# Exploring a minibinder interface with arsenate reductase

The target is a bacterial arsenate reductase (glutaredoxin): MDKLTVYQKPTCSKCRETLAILRAAKTPFVTVDYFGAPLTVATLRRLVKKLGVSPREILRTGEEIYKQLQLDTKELSDDELIRLMVVYPDLIQRPIIEKGDRAVMGRPPENVKALL

The starting design is a 94-residue minibinder: SEEEKKEIKKKAAEIEKEAVELLEKLVKTEDDKEIKKAYYDFAKKYEDDKKFMLIAFLAVFKKVDEFEEKGIDMAKKEKTHFDQIILVEKEKNQ

Structure prediction before any mutation:
Amino acid sequence: MDKLTVYQKPTCSKCRETLAILRAAKTPFVTVDYFGAPLTVATLRRLVKKLGVSPREILRTGEEIYKQLQLDTKELSDDELIRLMVVYPDLIQRPIIEKGDRAVMGRPPENVKALL
Amino acid sequence: SEEEKKEIKKKAAEIEKEAVELLEKLVKTEDDKEIKKAYYDFAKKYEDDKKFMLIAFLAVFKKVDEFEEKGIDMAKKEKTHFDQIILVEKEKNQ
């Protein structure tokens, strides 16, 4: 049985809404608060691959750190972006929900239903 | 301005040279405390300006990538670098 893992920031409203959907469906899950313990490069690379997008597509461009690093003017490789996201986790769009070989971005939160 | 761009390029070249020298030393280093201190000091030096922090970060990654292409496993040392940047950022925000 594949377990659902929710990669989250607990203060994020979309994260809380996604967890509420899982609880209402009585779906077992675990959470990873990646602000408490950083993700590894390997984990983030795996998540991006399962999401089927480039790392640039999951950047939170409205974050102060995005502006401070001037990322809108930089042509960074996928590997460079992934490493920046490990170090600056506010750059990562959340929640990301992983189950088996699949992952979805919980935006809107209802996307998690595709994994049920 | 053209003068600001010139100063940024000069500073970038200095940071890139420092990153090369750092990684050439650290690739041969096995003492975890020494590696932590070196990465901490490097990150601390540029903590006040995210432009230079980014330049420093990318310069280190470029050297890590070069070593990995030669077959050297840099994963642990790269994680140590990330941990020191995170520590510096936490300290600055307290």

The binder's third and fourth helices face a largely helical site. There the target presents hydrophobic side chains, including Val41, Leu84, Val86 and Val87, alongside charged Glu80 and Arg83. Its loops contribute Pro38, Gln70, Lys74 and Tyr88.

All structures and binding outcomes here are computed predictions, untested by experiment. Each candidate is made from the incumbent, the best design so far, and compared with it.

## Candidate 1: F57Q and I86N

Q: Binder Phe57 rests against target Arg83, Leu84 and Val87, and binder Ile86 against target Pro38 and Val87. What happens when they become glutamine and asparagine?

A: Computed binding goes down sharply. Gln57 meets target Tyr88 instead, and Asn86 only grazes the surface. Losing hydrophobic cover around target Val87 is a plausible cause, though the replacements cannot be judged separately.

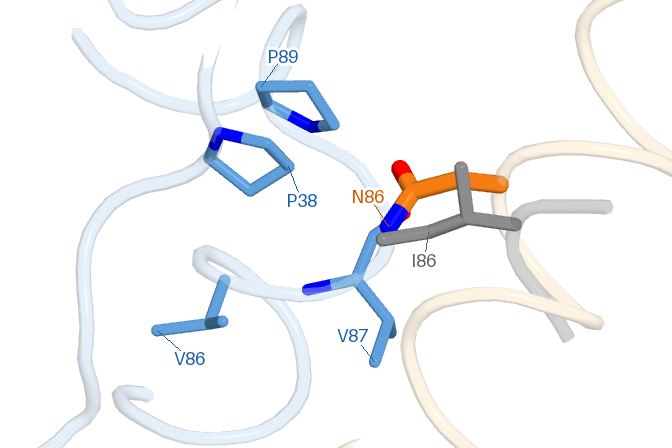
I86N beside target Pro38, Val86, Val87 and Pro89, with the old side chain gray, the new one orange and target residues blue. Throughout, dashed lines are the polar contacts of just the one model drawn; the description keeps to bonds found in a majority of the models.

## Candidate 2: F82Y

Q: Binder Phe82 sits among target Val41, Arg83, Val86 and Val87. What does adding a hydroxyl to its ring do?

A: It is predicted to impair binding severely. Tyr82 keeps the valine contacts and hydrogen-bonds to target Arg83. That bond may not repay the cost of taking a hydroxyl out of water and into greasy surroundings.

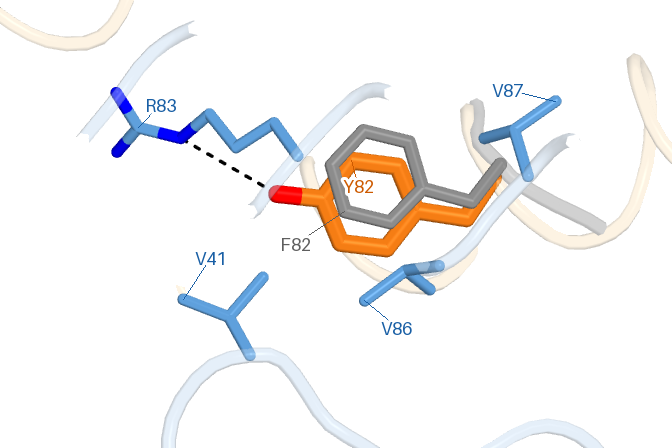
F82Y with target Val41, Arg83, Val86 and Val87.

## Candidate 3: I85V and E89Y

Q: Binder Ile85 touches target Val87, while binder Glu89 lies against target Tyr88 and hydrogen-bonds to it. How do valine and tyrosine compare?

A: The pair is expected to reduce affinity. Val85 reaches target Val87 and Tyr88, and Tyr89 touches target Ile65 and Tyr88, but the hydrogen bond is gone. Its loss may outweigh the added packing.

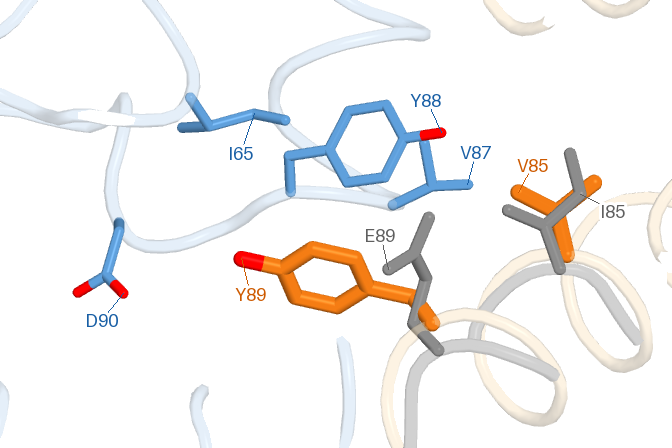
I85V and E89Y with target Ile65, Val87, Tyr88 and Asp90.

## Candidate 4: L58F and F82L

Q: Binder Leu58 contacts target Glu80, and binder Phe82 covers the target's valine cluster. What if the two exchange residue types?

A: Computed binding falls steeply. Phe58 spreads across target Leu76, Glu80 and Leu84, but Leu82 hardly reaches target Val41 and Val87. Leucine may be too small to fill the ring's place, although L58F could also contribute.

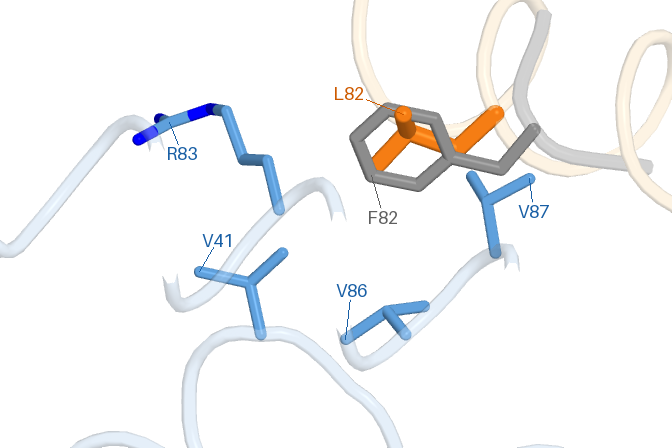
F82L with target Val41, Arg83, Val86 and Val87.

## Candidate 5: K51Q

Q: Lys51, on the binder's third helix, leans on target Gln70. How does glutamine fare there?

A: It is predicted to improve binding, and this candidate becomes the incumbent. Gln51 keeps the Gln70 contact and hydrogen-bonds to target Lys74 and the backbone of target Gln68 and Leu69. An amide can both donate and accept hydrogen bonds, which probably suits this spot better than a positive charge near Lys74.

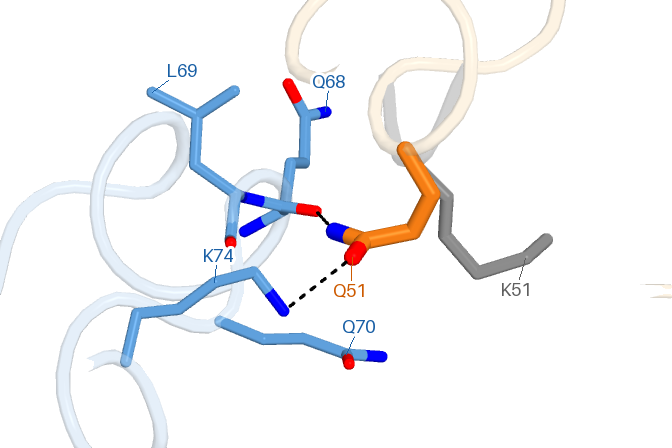
K51Q with target Gln68, Leu69, Gln70 and Lys74.

## Candidate 6: K50A and F57L

Q: Binder Lys50 now touches target Ile65 and Gln68, and binder Phe57 touches target Arg83, Leu84 and Val87. What follows from trimming them to alanine and leucine?

A: Computed binding goes up, and both replacements join K51Q in the incumbent. Ala50 retains target Gln68, while Leu57 settles against target Tyr88. Along the same helix, binder Phe61 trades target Asp79 and Glu80 for Leu84, binder Leu58 gains target Leu76, and binder Asp65 forms a salt bridge with target Arg83. Smaller side chains may let the helix seat better, though neither replacement can take the credit alone.

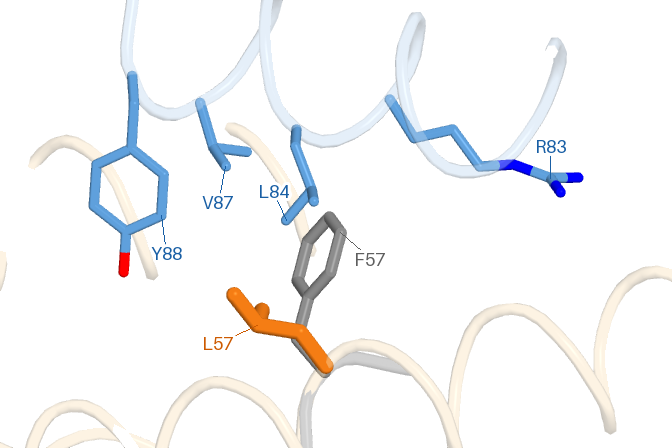
F57L with target Arg83, Leu84, Val87 and Tyr88.

## Candidate 7: D65T and E78Q

Q: Binder Asp65 and Glu78 each form a salt bridge with target Arg83. What is the effect of making both neutral?

A: This is expected to reduce affinity greatly. Thr65 and Gln78 only brush Arg83, which pairs with binder Glu68 instead, and binder Phe82, Ile86 and Glu89 lose contacts. Weaker anchoring of the arginine may unsettle the fourth helix.

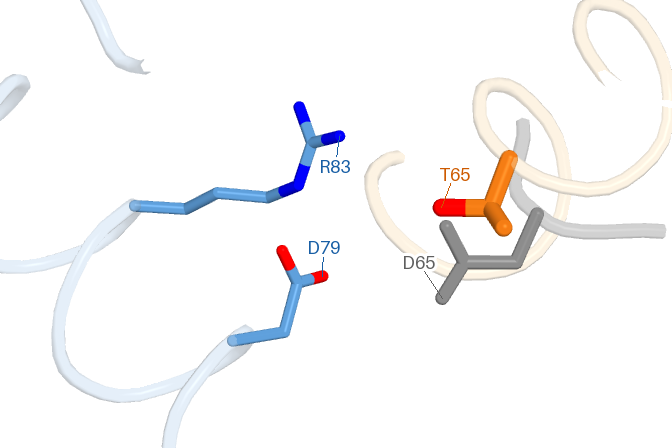
D65T with target Asp79 and Arg83.

## Candidate 8: D65E

Q: Binder Asp65 pairs with target Arg83. What does the same charge do on a longer side chain?

A: Computed binding goes down. Glu65 keeps the salt bridge but comes close to negatively charged target Asp79, and binder Ile86 loses target Val87. Repulsion from the extra reach is a likely factor.

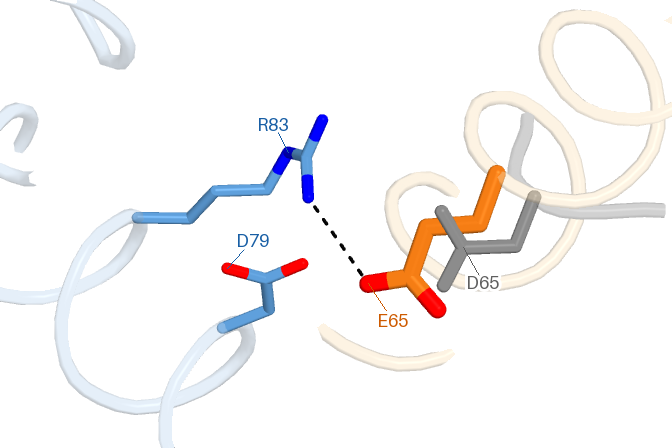
D65E with target Asp79 and Arg83.

## Candidate 9: L57D and E89L

Q: Binder Leu57 and Glu89 both lie against target Tyr88, the latter with a hydrogen bond. What if position 57 turns acidic and position 89 hydrophobic?

A: The combination is predicted to impair binding heavily. Both new side chains make only faint contact with target Val87 and Tyr88. The tyrosine seems to need its nonpolar and polar partners in particular places.

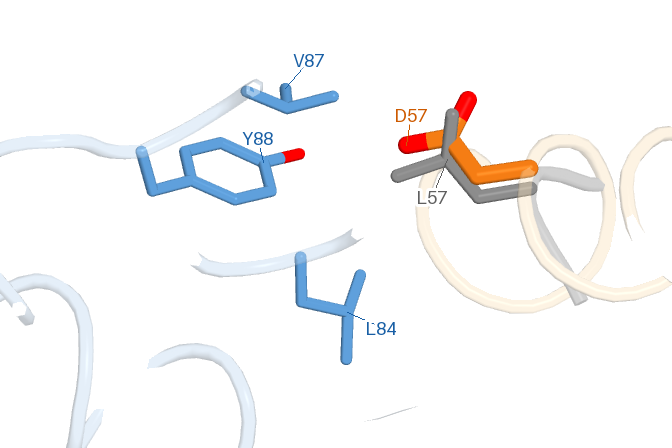
L57D with target Leu84, Val87 and Tyr88.

## Candidate 10: E78K

Q: Glu78 reaches from the binder's fourth helix to pair with target Arg83. How does reversing its charge play out?

A: The reversal is expected to reduce affinity. Lys78 finds no lasting partner, and binder Asp65 ends up near the like charge of target Asp79. Arg83 presumably repels the lysine.

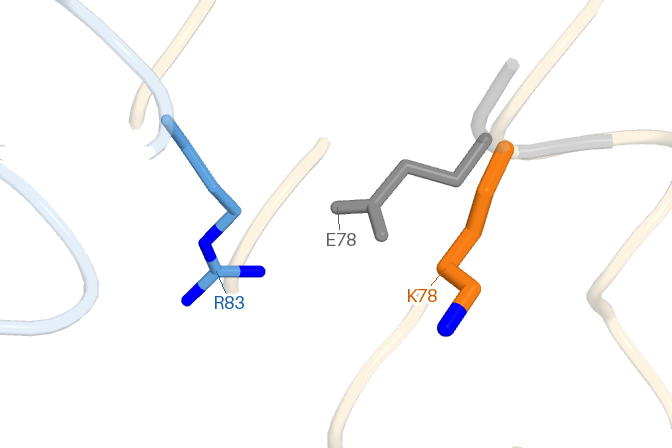
E78K with target Arg83.

## Candidate 11: L57D and E78I

Q: Binder Leu57 contacts target Tyr88, and binder Glu78 bridges to target Arg83. What do aspartate and isoleucine do in their places?

A: Computed binding drops far below the incumbent's. The binder cannot be placed reliably, so there are no new contacts to interpret. Giving up nonpolar packing and a salt bridge together may be too costly.

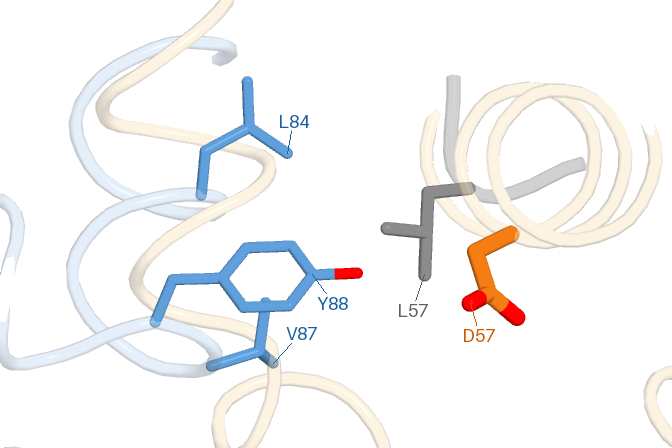
L57D overlaid on the incumbent's pose, with target Leu84, Val87 and Tyr88.

## Candidate 12: F61M and E78R

Q: Binder Phe61 lies across target Arg83 and Leu84, while binder Glu78 pairs with that arginine. How do methionine and arginine perform?

A: They are predicted to impair binding severely, and the arrangement of the complex is uncertain. Charge repulsion would fit the E78K result, and losing the flat ring may add to it, but no contacts confirm either idea.

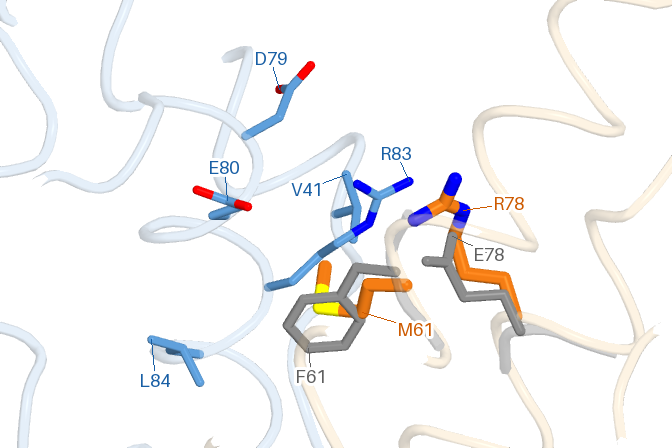
F61M and E78R overlaid on the incumbent's pose, with target Val41, Asp79, Glu80, Arg83 and Leu84.

## Candidate 13: F61D

Q: What happens when binder Phe61, resting on target Arg83 and Leu84, becomes aspartate?

A: Computed binding goes down a long way. Asp61 makes a salt bridge with Arg83 but leaves Leu84, and binder Gln51 loses its hydrogen bonds to the target backbone. A charge pair apparently cannot substitute for the ring's packing.

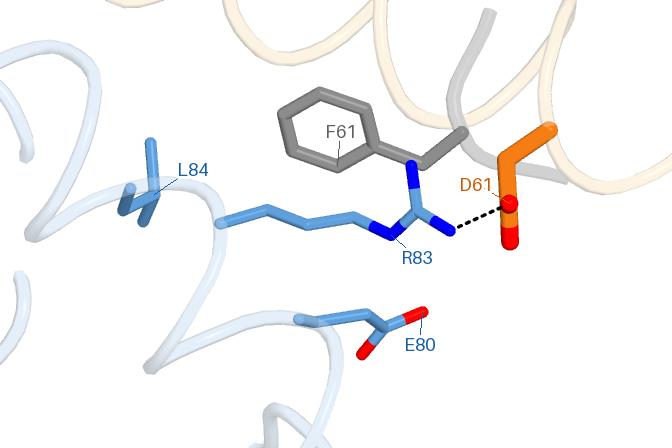
F61D with target Glu80, Arg83 and Leu84.

## Candidate 14: E78Q

Q: Binder Glu78 holds a salt bridge to target Arg83. What does glutamine do here as the only replacement?

A: Predicted binding is essentially unchanged, and the incumbent stays. Gln78 hydrogen-bonds to Arg83, which seems sufficient. This points to D65T, alone or in combination with E78Q, as the source of candidate 7's decline.

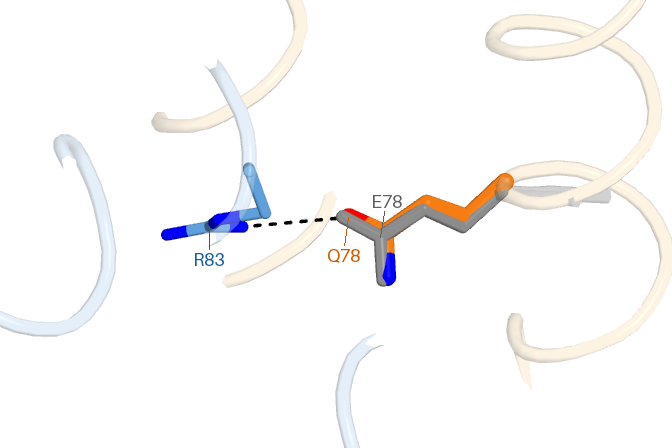
E78Q with target Arg83.

## Candidate 15: L58E and E78K

Q: Binder Leu58 touches target Leu76 and Glu80, and binder Glu78 pairs with target Arg83. What comes of glutamate at 58 and lysine at 78?

A: The pair is expected to reduce affinity sharply, and no dependable binding geometry emerges. E78K alone costs less, suggesting that L58E adds to the damage, perhaps by putting an acid beside target Glu80.

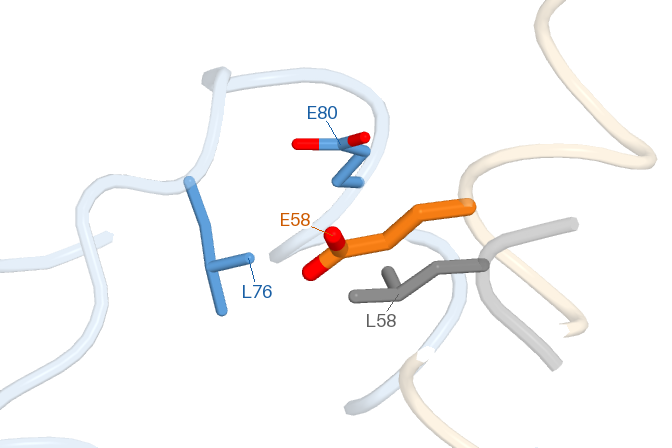
L58E overlaid on the incumbent's pose, with target Leu76 and Glu80.

## Candidate 16: M53L

Q: Binder Met53 only skims target Tyr88. How does leucine compare?

A: It is predicted to impair binding. Leu53 is just as peripheral, but binder Leu57 loses its contact with Tyr88 and binder Glu89 its hydrogen bond. The branched side chain may disturb its neighbors, and a new hydrogen bond from binder Lys90 to the backbone of target Phe35 apparently does not compensate.

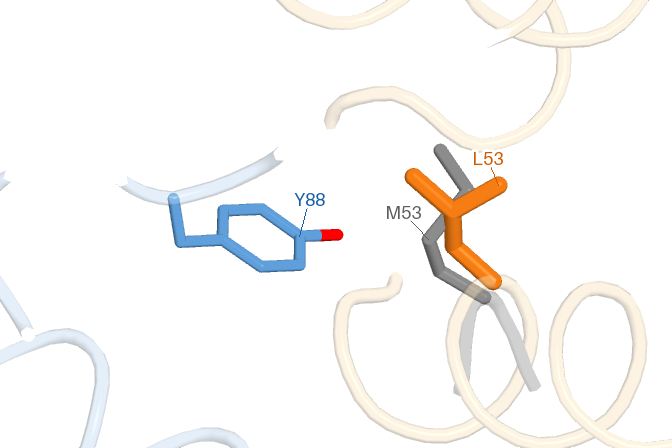
M53L with target Tyr88.

## Candidate 17: Q51N and F82R

Q: Binder Gln51 hydrogen-bonds to target Gln68, Leu69 and Lys74, while binder Phe82 covers the target's valine cluster and Arg83. What do asparagine and arginine bring?

A: Computed binding falls markedly. Asn51 keeps the Lys74 bond but loses those to the backbone. Arg82 retains only target Val86 and Val87, and binder Ile86 loses its packing. A shorter amide and a charge on a hydrophobic patch could each contribute.

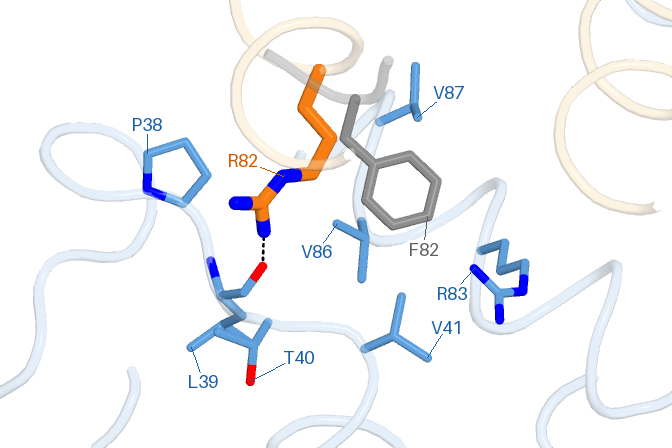
F82R with target residues including Pro38, Val41, Arg83, Val86 and Val87.

## Candidate 18: A50Y

Q: Binder Ala50 touches target Gln68. What does tyrosine do in its place?

A: It is expected to reduce affinity greatly. Tyr50 reaches target Ile65, Gln68 and Leu69, but binder Leu54 loses target Leu69, and binder Phe82 loses target Val41 and Arg83. Bulk at this end may lever the rest of the interface out of position.

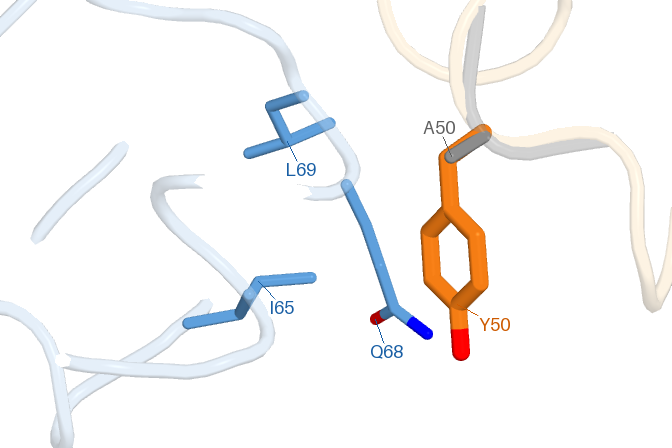
A50Y with target Ile65, Gln68 and Leu69.

## The final design: K50A, K51Q and F57L

The overall best is candidate 6, whose accumulated replacements are predicted to improve binding greatly over the start, with a confidently modelled interface.

Its sequence is: SEEEKKEIKKKAAEIEKEAVELLEKLVKTEDDKEIKKAYYDFAKKYEDDAQFMLIALLAVFKKVDEFEEKGIDMAKKEKTHFDQIILVEKEKNQ

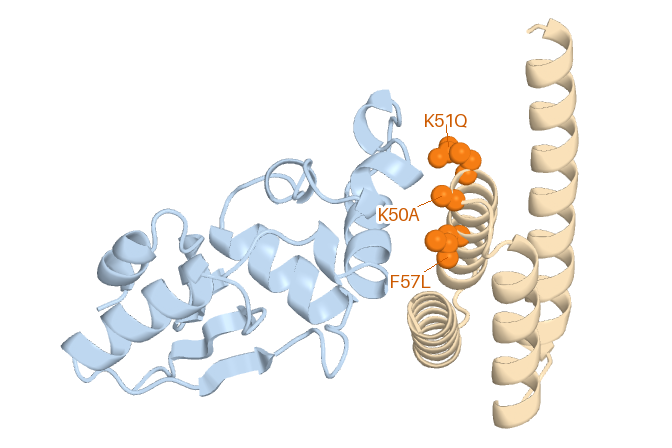
The final complex, with the target pale blue, the binder pale orange and the K50A, K51Q and F57L side chains as orange spheres.

## What this target wants from a binder

The predictions favor a hydrophobic center with well-placed polar partners around it. Binder Phe82 covers target Val41, Val86 and Val87, and binder Phe61 lies on target Arg83 and Leu84. Every candidate that alters either ring has much lower computed binding. Binder Leu54, Leu57, Leu58, Ile85 and Ile86 complete the nonpolar face, though none is tested alone.

Around that center, the predictions favor glutamine at binder position 51, where it reaches the target backbone and Lys74. Target Arg83 is best served by a short acid at binder position 65 and glutamate or glutamine at 78. Near target Tyr88, the preferred binder residues are Met53 and the hydrogen-bonding Glu89, while position 50 appears to suit a small side chain.

The predictions argue against bulk at binder position 50, a positive charge at 78, a longer acid at 65, and polar or charged groups in the hydrophobic center. A new local contact often comes with losses elsewhere, so each replacement is best judged across the whole interface.